# Shaping a minibinder against a bacterial transcriptional repressor

A tyrosine projects from a helix of the target, a bacterial transcriptional repressor, in the middle of the site covered by a 63-residue minibinder. Around its ring lie a small nonpolar patch, several charged side chains and a loop bearing two glutamines. Every structure and every change in binding described here is a computed prediction, not a measurement.

Target sequence: MQRDTKQRGTILKVLKIADRPLSIEEILVTTRKIIPGIGIATVYRAIKSYLQNKKITKVNLPGCQQRYEVTSLEHNHHFWCRMCDKVFKVPGCSGKLNFNSPEGFQTELHEITLKGLCSECSL

Starting binder: QSVLELMKEIKEILKQIKNEKKAKLHEKLFKQIMEEVDEFEDEEELQEILEMMIEEFENAINQ

This is the structural model for those sequences.
């Protein structure tokens, strides 16, 4: 650990406060408000490290730029706003699923992506 | 894949991004990485980060 752990800690705090998936650009811009001189190499290195220790998770929505969010114990769904290009966290289902799995199959995971306009872009 | 090959692949992906605003954003991110090449510990670390960029930029092609 020869890098500044303070800068990595700030990146994780940025993700925690946002409480939604962020792209590399969103992480970089937001973190620079706190540490103006932070480099993109430091951001990528922190993201790689946090992925390896599972503190964050990749969010790969169909047709969307890859994003990252703090790892959650609960299954969450996502909403992509096509106008502002932000991705928001949507609380997952806590009840039984009504998906028609093939007979005899055991469904272990599902993913739901909502697409449209967020409240700000709906005005 | 060498660093040079990864850089060429990123440049080709940037040409394929249809959304002009996203293309400019990704070009800016790539330029910033190239300006910071000396901050990487070794070639392997740079290769790994460029591979992360390729995956991210490929997802942008049809947005």
């Amino acid at each position: 650990m020869q890098r500044d752990t303070k800068q990595r800690g700030t990146i994780l705090k940025v993700l925690k406060i946002a409480d939604r998936p962020l792209s590399i650009e969103e992480i970089l811009v937001t973190t620079r408000k706190i540490i103006p001189g932070i480099g993109i190499a430091t951001v990528y290195r922190a993201i790689k490290s946090y992925l390896q220790n599972k503190k964050i998770t990749k969010v790969n929505l169909p047709g969307c730029q890859q994003r990252y969010e703090v790892t959650s114990l609960e299954h969450n769904h996502h909403f992509w706003c096509r106008m502002c290009d932000k991705v928001f966290k949507v609380p997952g289902c806590s009840g039984k699923l009504n998906f028609n799995s093939p007979e005899g199959f055991q469904t272990e995971l599902h993913e739901i992506t909502l697409k449209g306009l967020c409240s700000e872009c709906s005005l | 894949q060498s660093v040079l090959e990864l850089m060429k692949e990123i440049k080709e992906i940037l040409k394929q991004i249809k959304n002009e605003k996203k293309a400019k954003l990704h070009e800016k991110l790539f330029k910033q990485i190239m300006e910071e090449v000396d901050e990487f510990e070794d070639e392997e670390e740079l290769q790994e980060i460029l591979e992360m960029m390729i995956e991210e930029f490929e997802n942008a092609i049809n947005q």

The binder presents its second and third helices to the site, with its I33, I49, M52 and M53 gathered around that tyrosine, Y44. Binder glutamates E45, E48 and E55 form salt bridges with the target's R45, K48 and K58, respectively. Each trial makes one or more swaps in the baseline, meaning the best binder so far, and is judged against it.

## Trial 1: E48W

The swap E48W reduces predicted binding. In the binder's third helix, E48 forms a salt bridge with target K48. Tryptophan still lies against that lysine and also reaches target Y44, but it cannot pair with a charge, and the bridge from binder K22 to target D85 disappears too. The added aromatic surface seems a poor trade for these charge pairs.

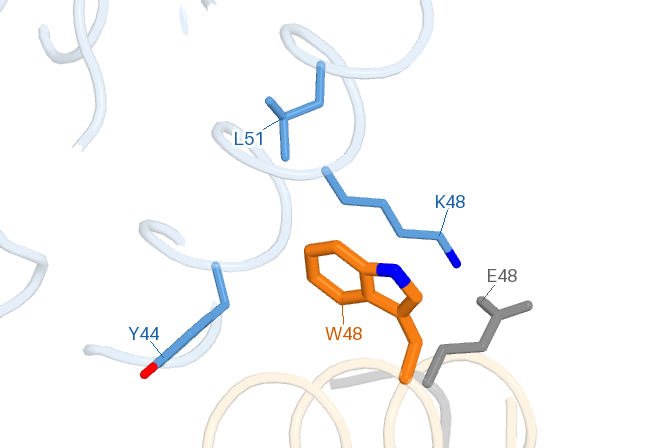
E48W near target Y44 and K48, with the old side chain in gray, the new one in orange and target residues in blue. Dashes in these pictures mark polar contacts in a single prediction; the description keeps to bonds found in a majority of the models.

## Trial 2: M52I

With M52I, computed binding goes down. Both side chains meet target Y44 and K48 from the third helix, so the local contacts do not explain the drop, although polar links to target D85 and R32 are lost farther away. Flexible methionine may fit here better than branched isoleucine.

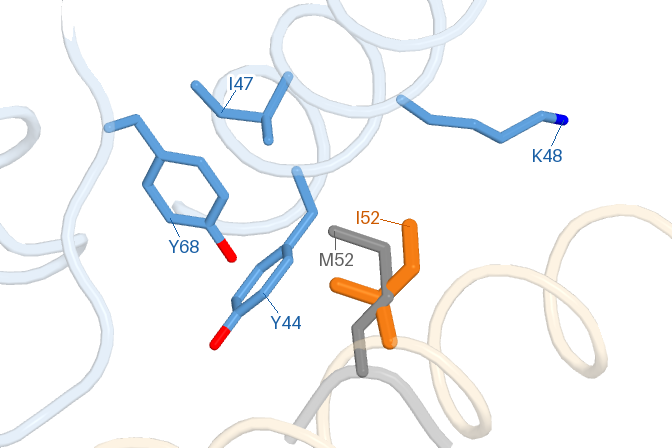
M52I among target Y44, I47, K48 and Y68.

## Trial 3: E36F and N59Y

Together, E36F and N59Y are strongly disfavored by the calculation. Binder E36, in the second helix, hydrogen bonds to the backbone of target I40 and A41, whereas phenylalanine keeps only the contact with target G39. On the third helix, the new Y59 settles against target C64, Q65 and Q66, which asparagine only grazes. The lost backbone bonds are a plausible cause, but the swaps are not tested separately.

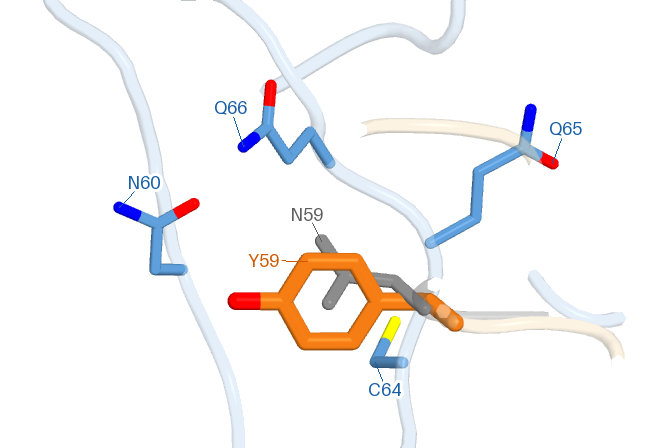
N59Y beside target N60, C64, Q65 and Q66.

## Trial 4: H26T

Predicted binding is essentially unchanged by H26T. The second-helix histidine hydrogen bonds to target Q65, which the shorter threonine hardly reaches. That bond appears dispensable, or is offset as binder E55 and A60 gain contact with target Q66 and Q65. The starting design remains the baseline.

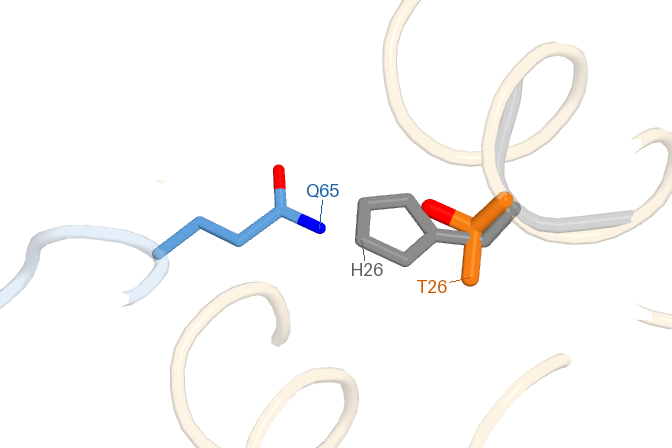
H26T next to target Q65.

## Trial 5: H26F and E56G

Combining H26F with E56G improves predicted binding. Phenylalanine rests against target Q65 in place of histidine's hydrogen bond. In the third helix, glycine gives up the glutamate's hydrogen bond to target Y44 and its contact with I24, and only skims Q66. Meanwhile, binder M52 reaches target I47, and binder A60 meets target Q65.

Removing a side chain may let the helix sit more snugly, or avoid the cost of partly burying a charge, though neither swap can be credited alone. Both are carried forward in the new baseline.

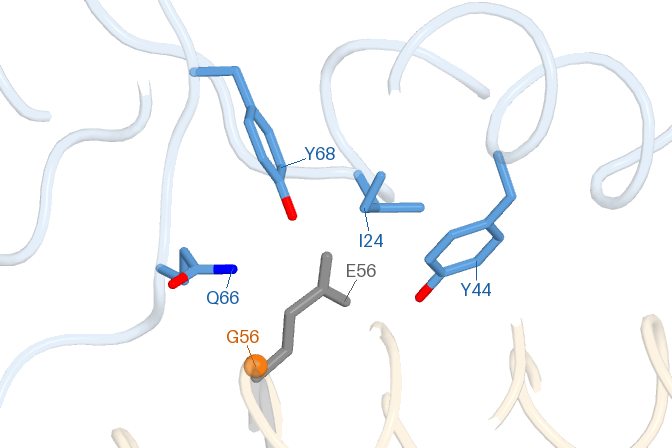
E56G with target I24, Y44, Q66 and Y68.

## Trial 6: L25F

The calculation disfavors L25F. Leucine in the second helix lies against target E25, and phenylalanine extends that contact to L28. Elsewhere, some contacts form, but binder I33 leaves target Y44, binder N59 loses its hydrogen bond to target N60, and binder A60 parts from target Q65. The larger ring may nudge the binder into a poorer overall fit.

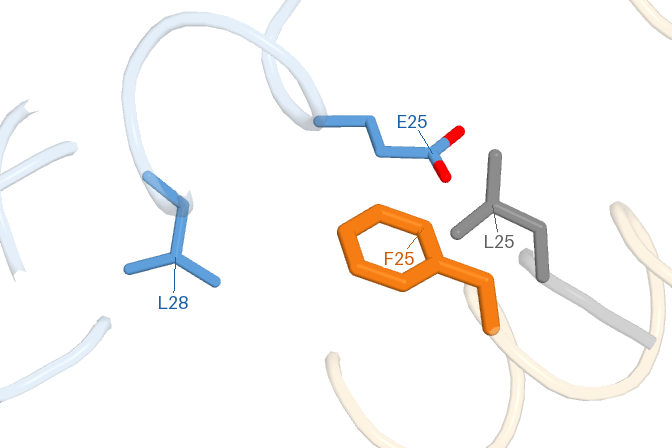
L25F facing target E25 and L28.

## Trial 7: L29Q

L29Q leaves computed binding about level. Leucine in the second helix touches target E25 and I40; glutamine stays against I40 and hydrogen bonds to E25. The new bond may balance the loss of polar links to target R32 and R45 elsewhere. The swap is not kept.

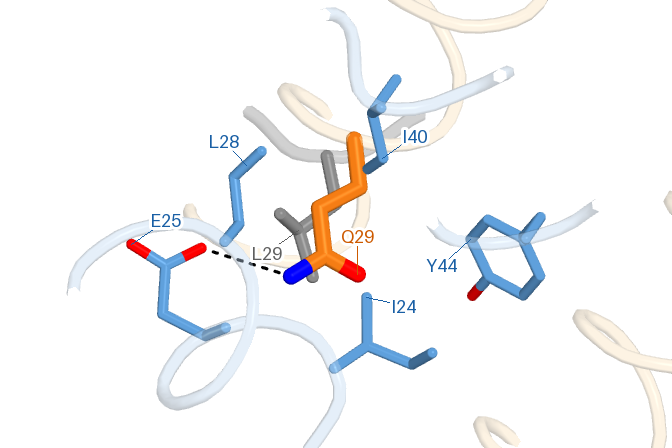
L29Q near target E25, L28 and I40.

## Trial 8: I49L and M52L

Predicted binding is reduced when I49L and M52L are made together. On the third helix, L49 keeps target Y44 and adds I40. Binder L52, however, abandons methionine's contacts with target Y44, I47 and K48 for Q66, and binder I33 and M53 also lose Y44. Looser packing around the tyrosine is a likely explanation, though each swap's share is unknown.

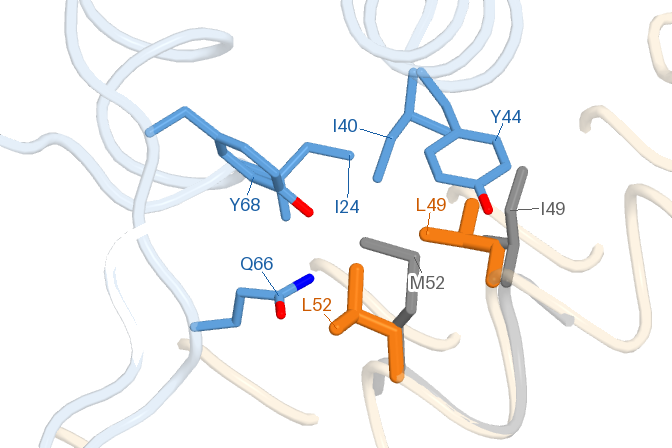
M52L and I49L near target I40, Y44 and Q66, with the old binder laid onto the new pose.

## Trial 9: Q32M and N59F

The pair Q32M and N59F makes little difference to predicted binding. In the second helix, methionine exchanges a hydrogen bond to target R32 for nonpolar contact with L28, while keeping I40. In the third, phenylalanine leans on target N60 instead of hydrogen bonding to it, and its backbone bonds to that of target G63. Gains and losses across the interface appear to cancel, and the baseline stays.

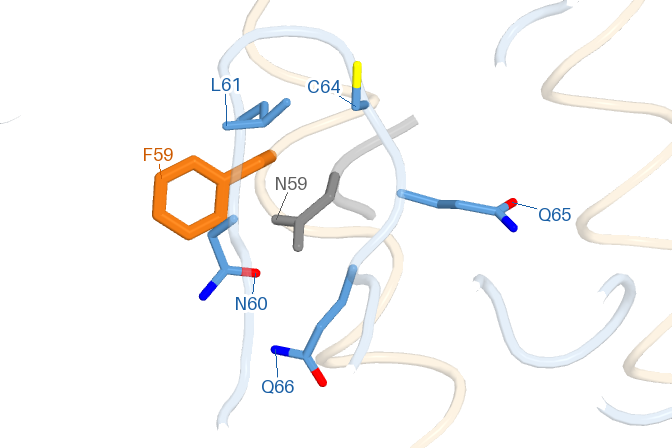
N59F alongside target N60, C64, Q65 and Q66.

## Trial 10: G56Q

Computed binding falls with G56Q. Glutamine restores much of what the original glutamate does, touching target I24 and hydrogen bonding to Y44, but binder N59 and A60 lose their hold on target N60 and Q65. Since glutamine is neutral, the result suggests that bulk at binder position 56 is a burden even without a charge.

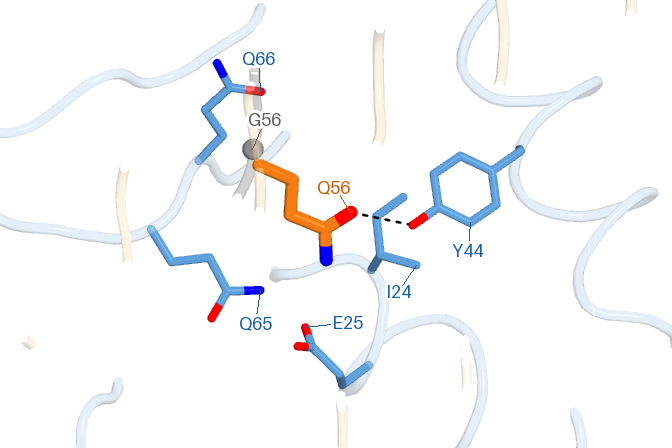
G56Q among target I24, Y44, Q65 and Q66.

## Trial 11: K22Y

After K22Y, predicted binding is much the same. The second-helix lysine makes a salt bridge with target D85 and a hydrogen bond to Q65. Tyrosine hydrogen bonds to D85 instead and spreads over target C64 and Q65, while binder F26 loses its contact with Q65. This looks like an even exchange, and lysine stays in the baseline.

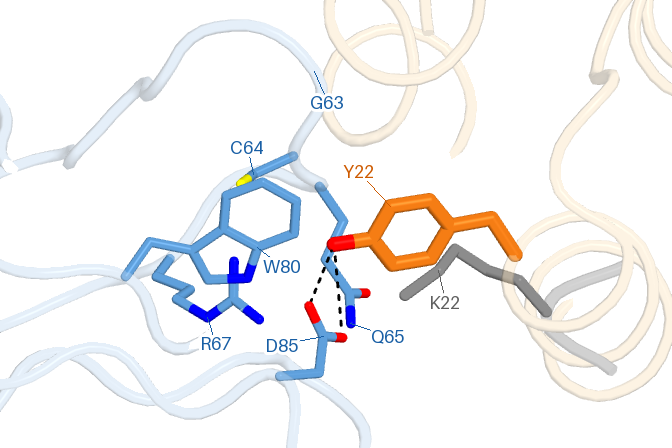
K22Y with target C64, Q65, W80 and D85.

## Trial 12: I33V

The calculation is indifferent to I33V. Valine is one carbon smaller but reaches the same target residues, I40 and Y44, from the second helix. That carbon apparently contributes little, and the baseline is retained.

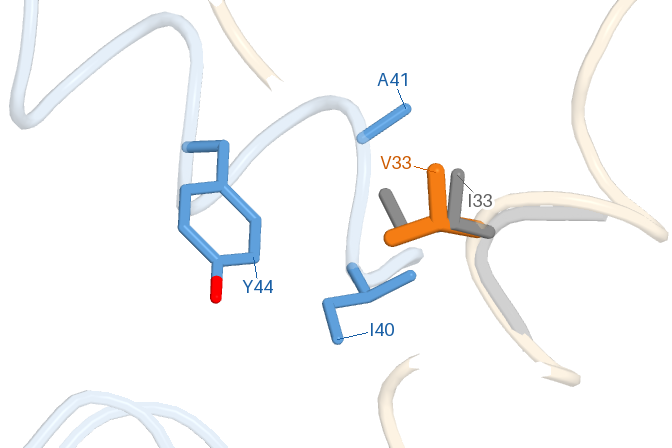
I33V beside target I40, A41 and Y44.

## Trial 13: L25S and Q63I

Making both L25S and Q63I lowers computed binding. Serine scarcely reaches target E25, against which leucine rests. At the binder's C-terminus, isoleucine keeps contact with target G63 and C64 but cannot reproduce glutamine's hydrogen bonds to target D85 and the Q65 backbone. Either loss, or both, could account for the decline.

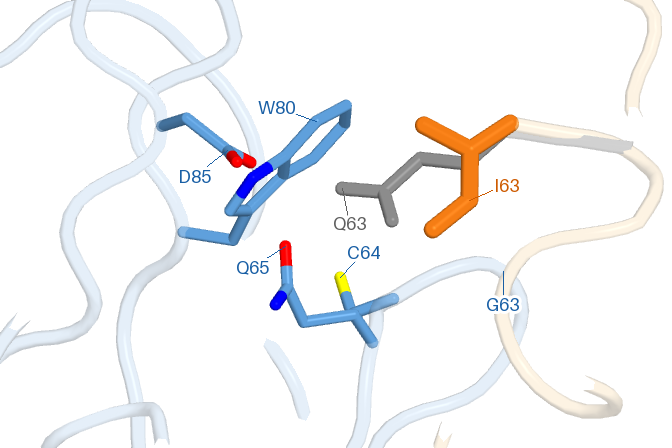
Q63I near target G63, C64, Q65 and D85.

## Trial 14: L25F and E55I

Predicted binding drops sharply with L25F plus E55I. Phenylalanine touches target E25, as leucine does. In the third helix, isoleucine forfeits the glutamate's salt bridge with target K58 and most of its contact with Q66. Because L25F alone costs less against the same baseline, the further drop points to E55I, probably through the missing charge pair.

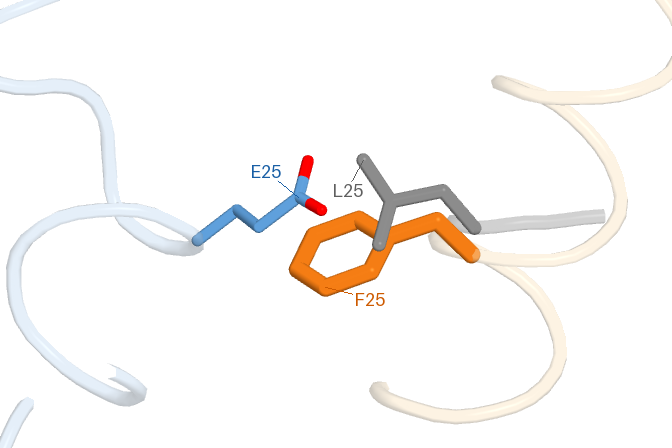
L25F against target E25.

## Trial 15: M52N

M52N is disfavored by the calculation. Asparagine hydrogen bonds to target Q66, leaving the surface that methionine covers on target Y44, I47 and K48, and binder M53 loses Y44 as well. Taken with the isoleucine and leucine variants, this suggests that binder position 52 suits a long, unbranched, nonpolar side chain.

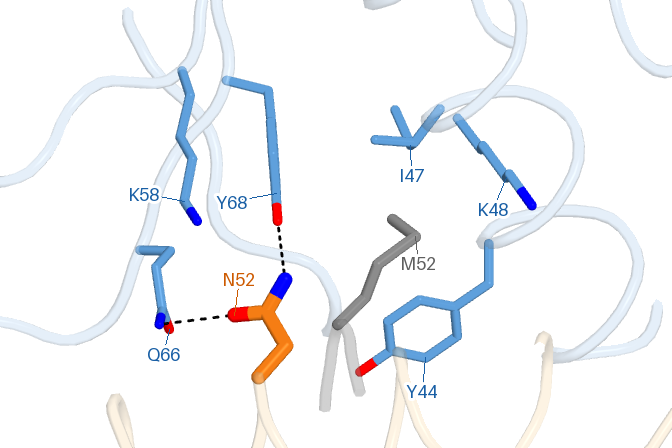
M52N among target Y44, I47, K48 and Q66.

## Trial 16: I33L

With I33L, computed binding goes up. Isoleucine contacts target I40 and Y44, whereas leucine lies over I40 and A41. Leucine branches farther from the backbone than isoleucine or valine, which may suit both this nonpolar patch and the binder's own helix, though the contacts alone do not settle the reason. I33L joins H26F and E56G in the baseline.

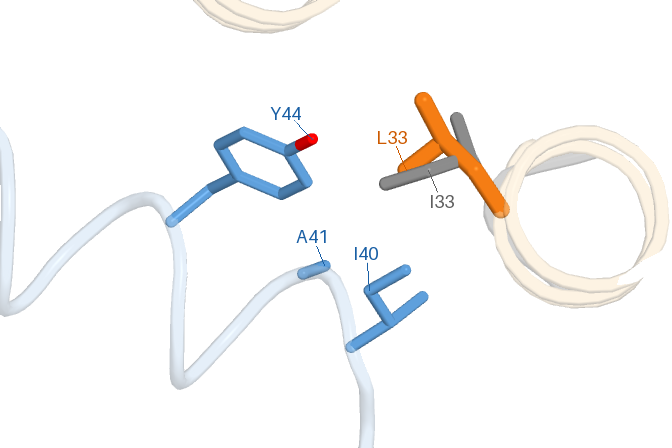
I33L facing target I40, A41 and Y44.

## Trial 17: L29R and N59A

Predicted binding holds roughly steady under L29R and N59A. Arginine keeps leucine's contact with target I40, adds L28 and forms a salt bridge with E25, but it also approaches the positive charge of target R32. Alanine trades a hydrogen bond to target N60 for contact with Q65. Attraction and repulsion may offset each other, and neither swap is kept.

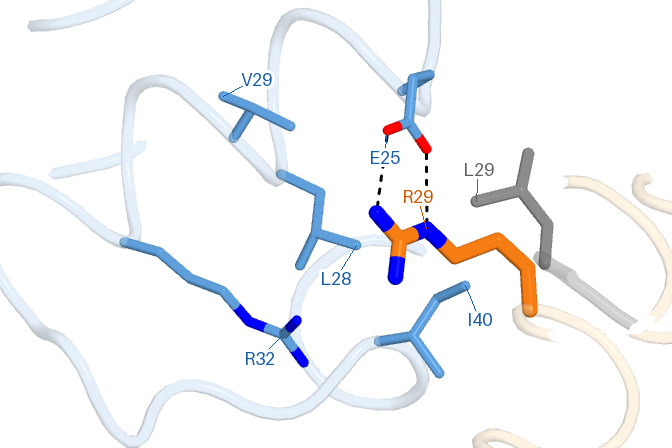
L29R amid target E25, L28, R32 and I40.

## Trial 18: I49V

I49V brings no appreciable change in computed binding. The smaller side chain still meets target Y44 from the third helix, which seems sufficient even though binder E45 loses its salt bridge with target R45. The baseline keeps isoleucine.

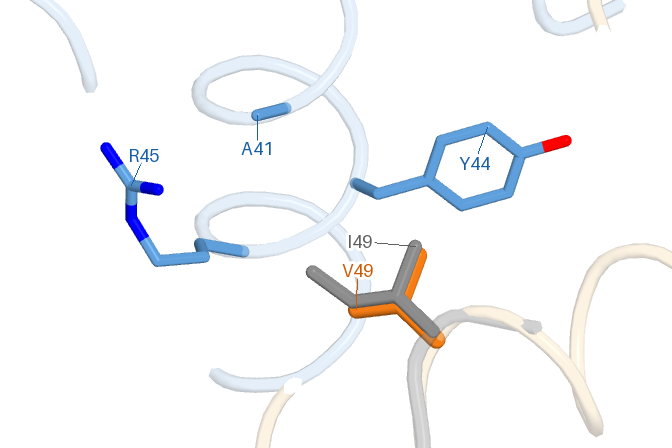
I49V next to target A41, Y44 and R45.

## Trial 19: E36Y and I49R

E36Y with I49R greatly reduces predicted binding. The binder cannot be placed reliably on the target, so its new contacts are unknown. In the baseline, binder E36 bonds to the backbone of target I40 and A41, and binder I49 rests on target Y44. Removing that carboxylate and putting a positive charge near target R45 and K48 could each be harmful, but both explanations are conjecture.

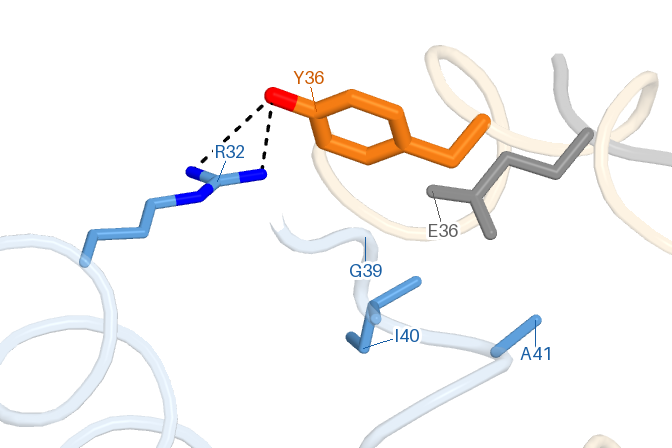
E36Y with target R32, G39, I40 and A41.

## What this target wants from a binder

The best design overall is the one from trial 16, which carries H26F, E56G and I33L and has better predicted binding than the start.

Final binder: QSVLELMKEIKEILKQIKNEKKAKLFEKLFKQLMEEVDEFEDEEELQEILEMMIEGFENAINQ

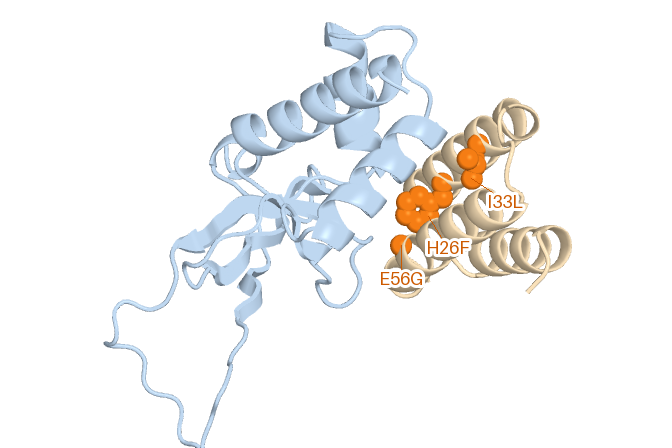
The whole final complex, with the target in pale blue, the binder in pale orange and the swaps H26F, E56G and I33L marked by orange spheres.

The predictions favor a nonpolar center over target I40, A41, Y44 and I47. The binder supplies it with leucine at 33, isoleucine or valine at 49 and methionine at 52, joined by the untested M53. They also favor glycine at binder position 56, introduced together with phenylalanine at 26, which may let the binder fit more closely against the target loop bearing Q65 and Q66.

Around that center, the calculation prefers binder glutamates at 48 and 55, facing target K48 and K58. Binder E36, which bonds to the target backbone, also looks worth keeping, although both variants that lose it carry a second swap. Leucine is the best of the side chains tried at binder position 25, while positions 22, 29, 32 and 59 accept quite different chemistry without a predicted gain.

The predictions argue against an aromatic ring at binder position 25 or 48, and probably at 36, against a shorter or branched side chain at 52, and against restoring bulk at 56. On this surface, a new local contact is no guarantee of better predicted binding, especially when it costs a lysine pairing or disturbs the fit elsewhere.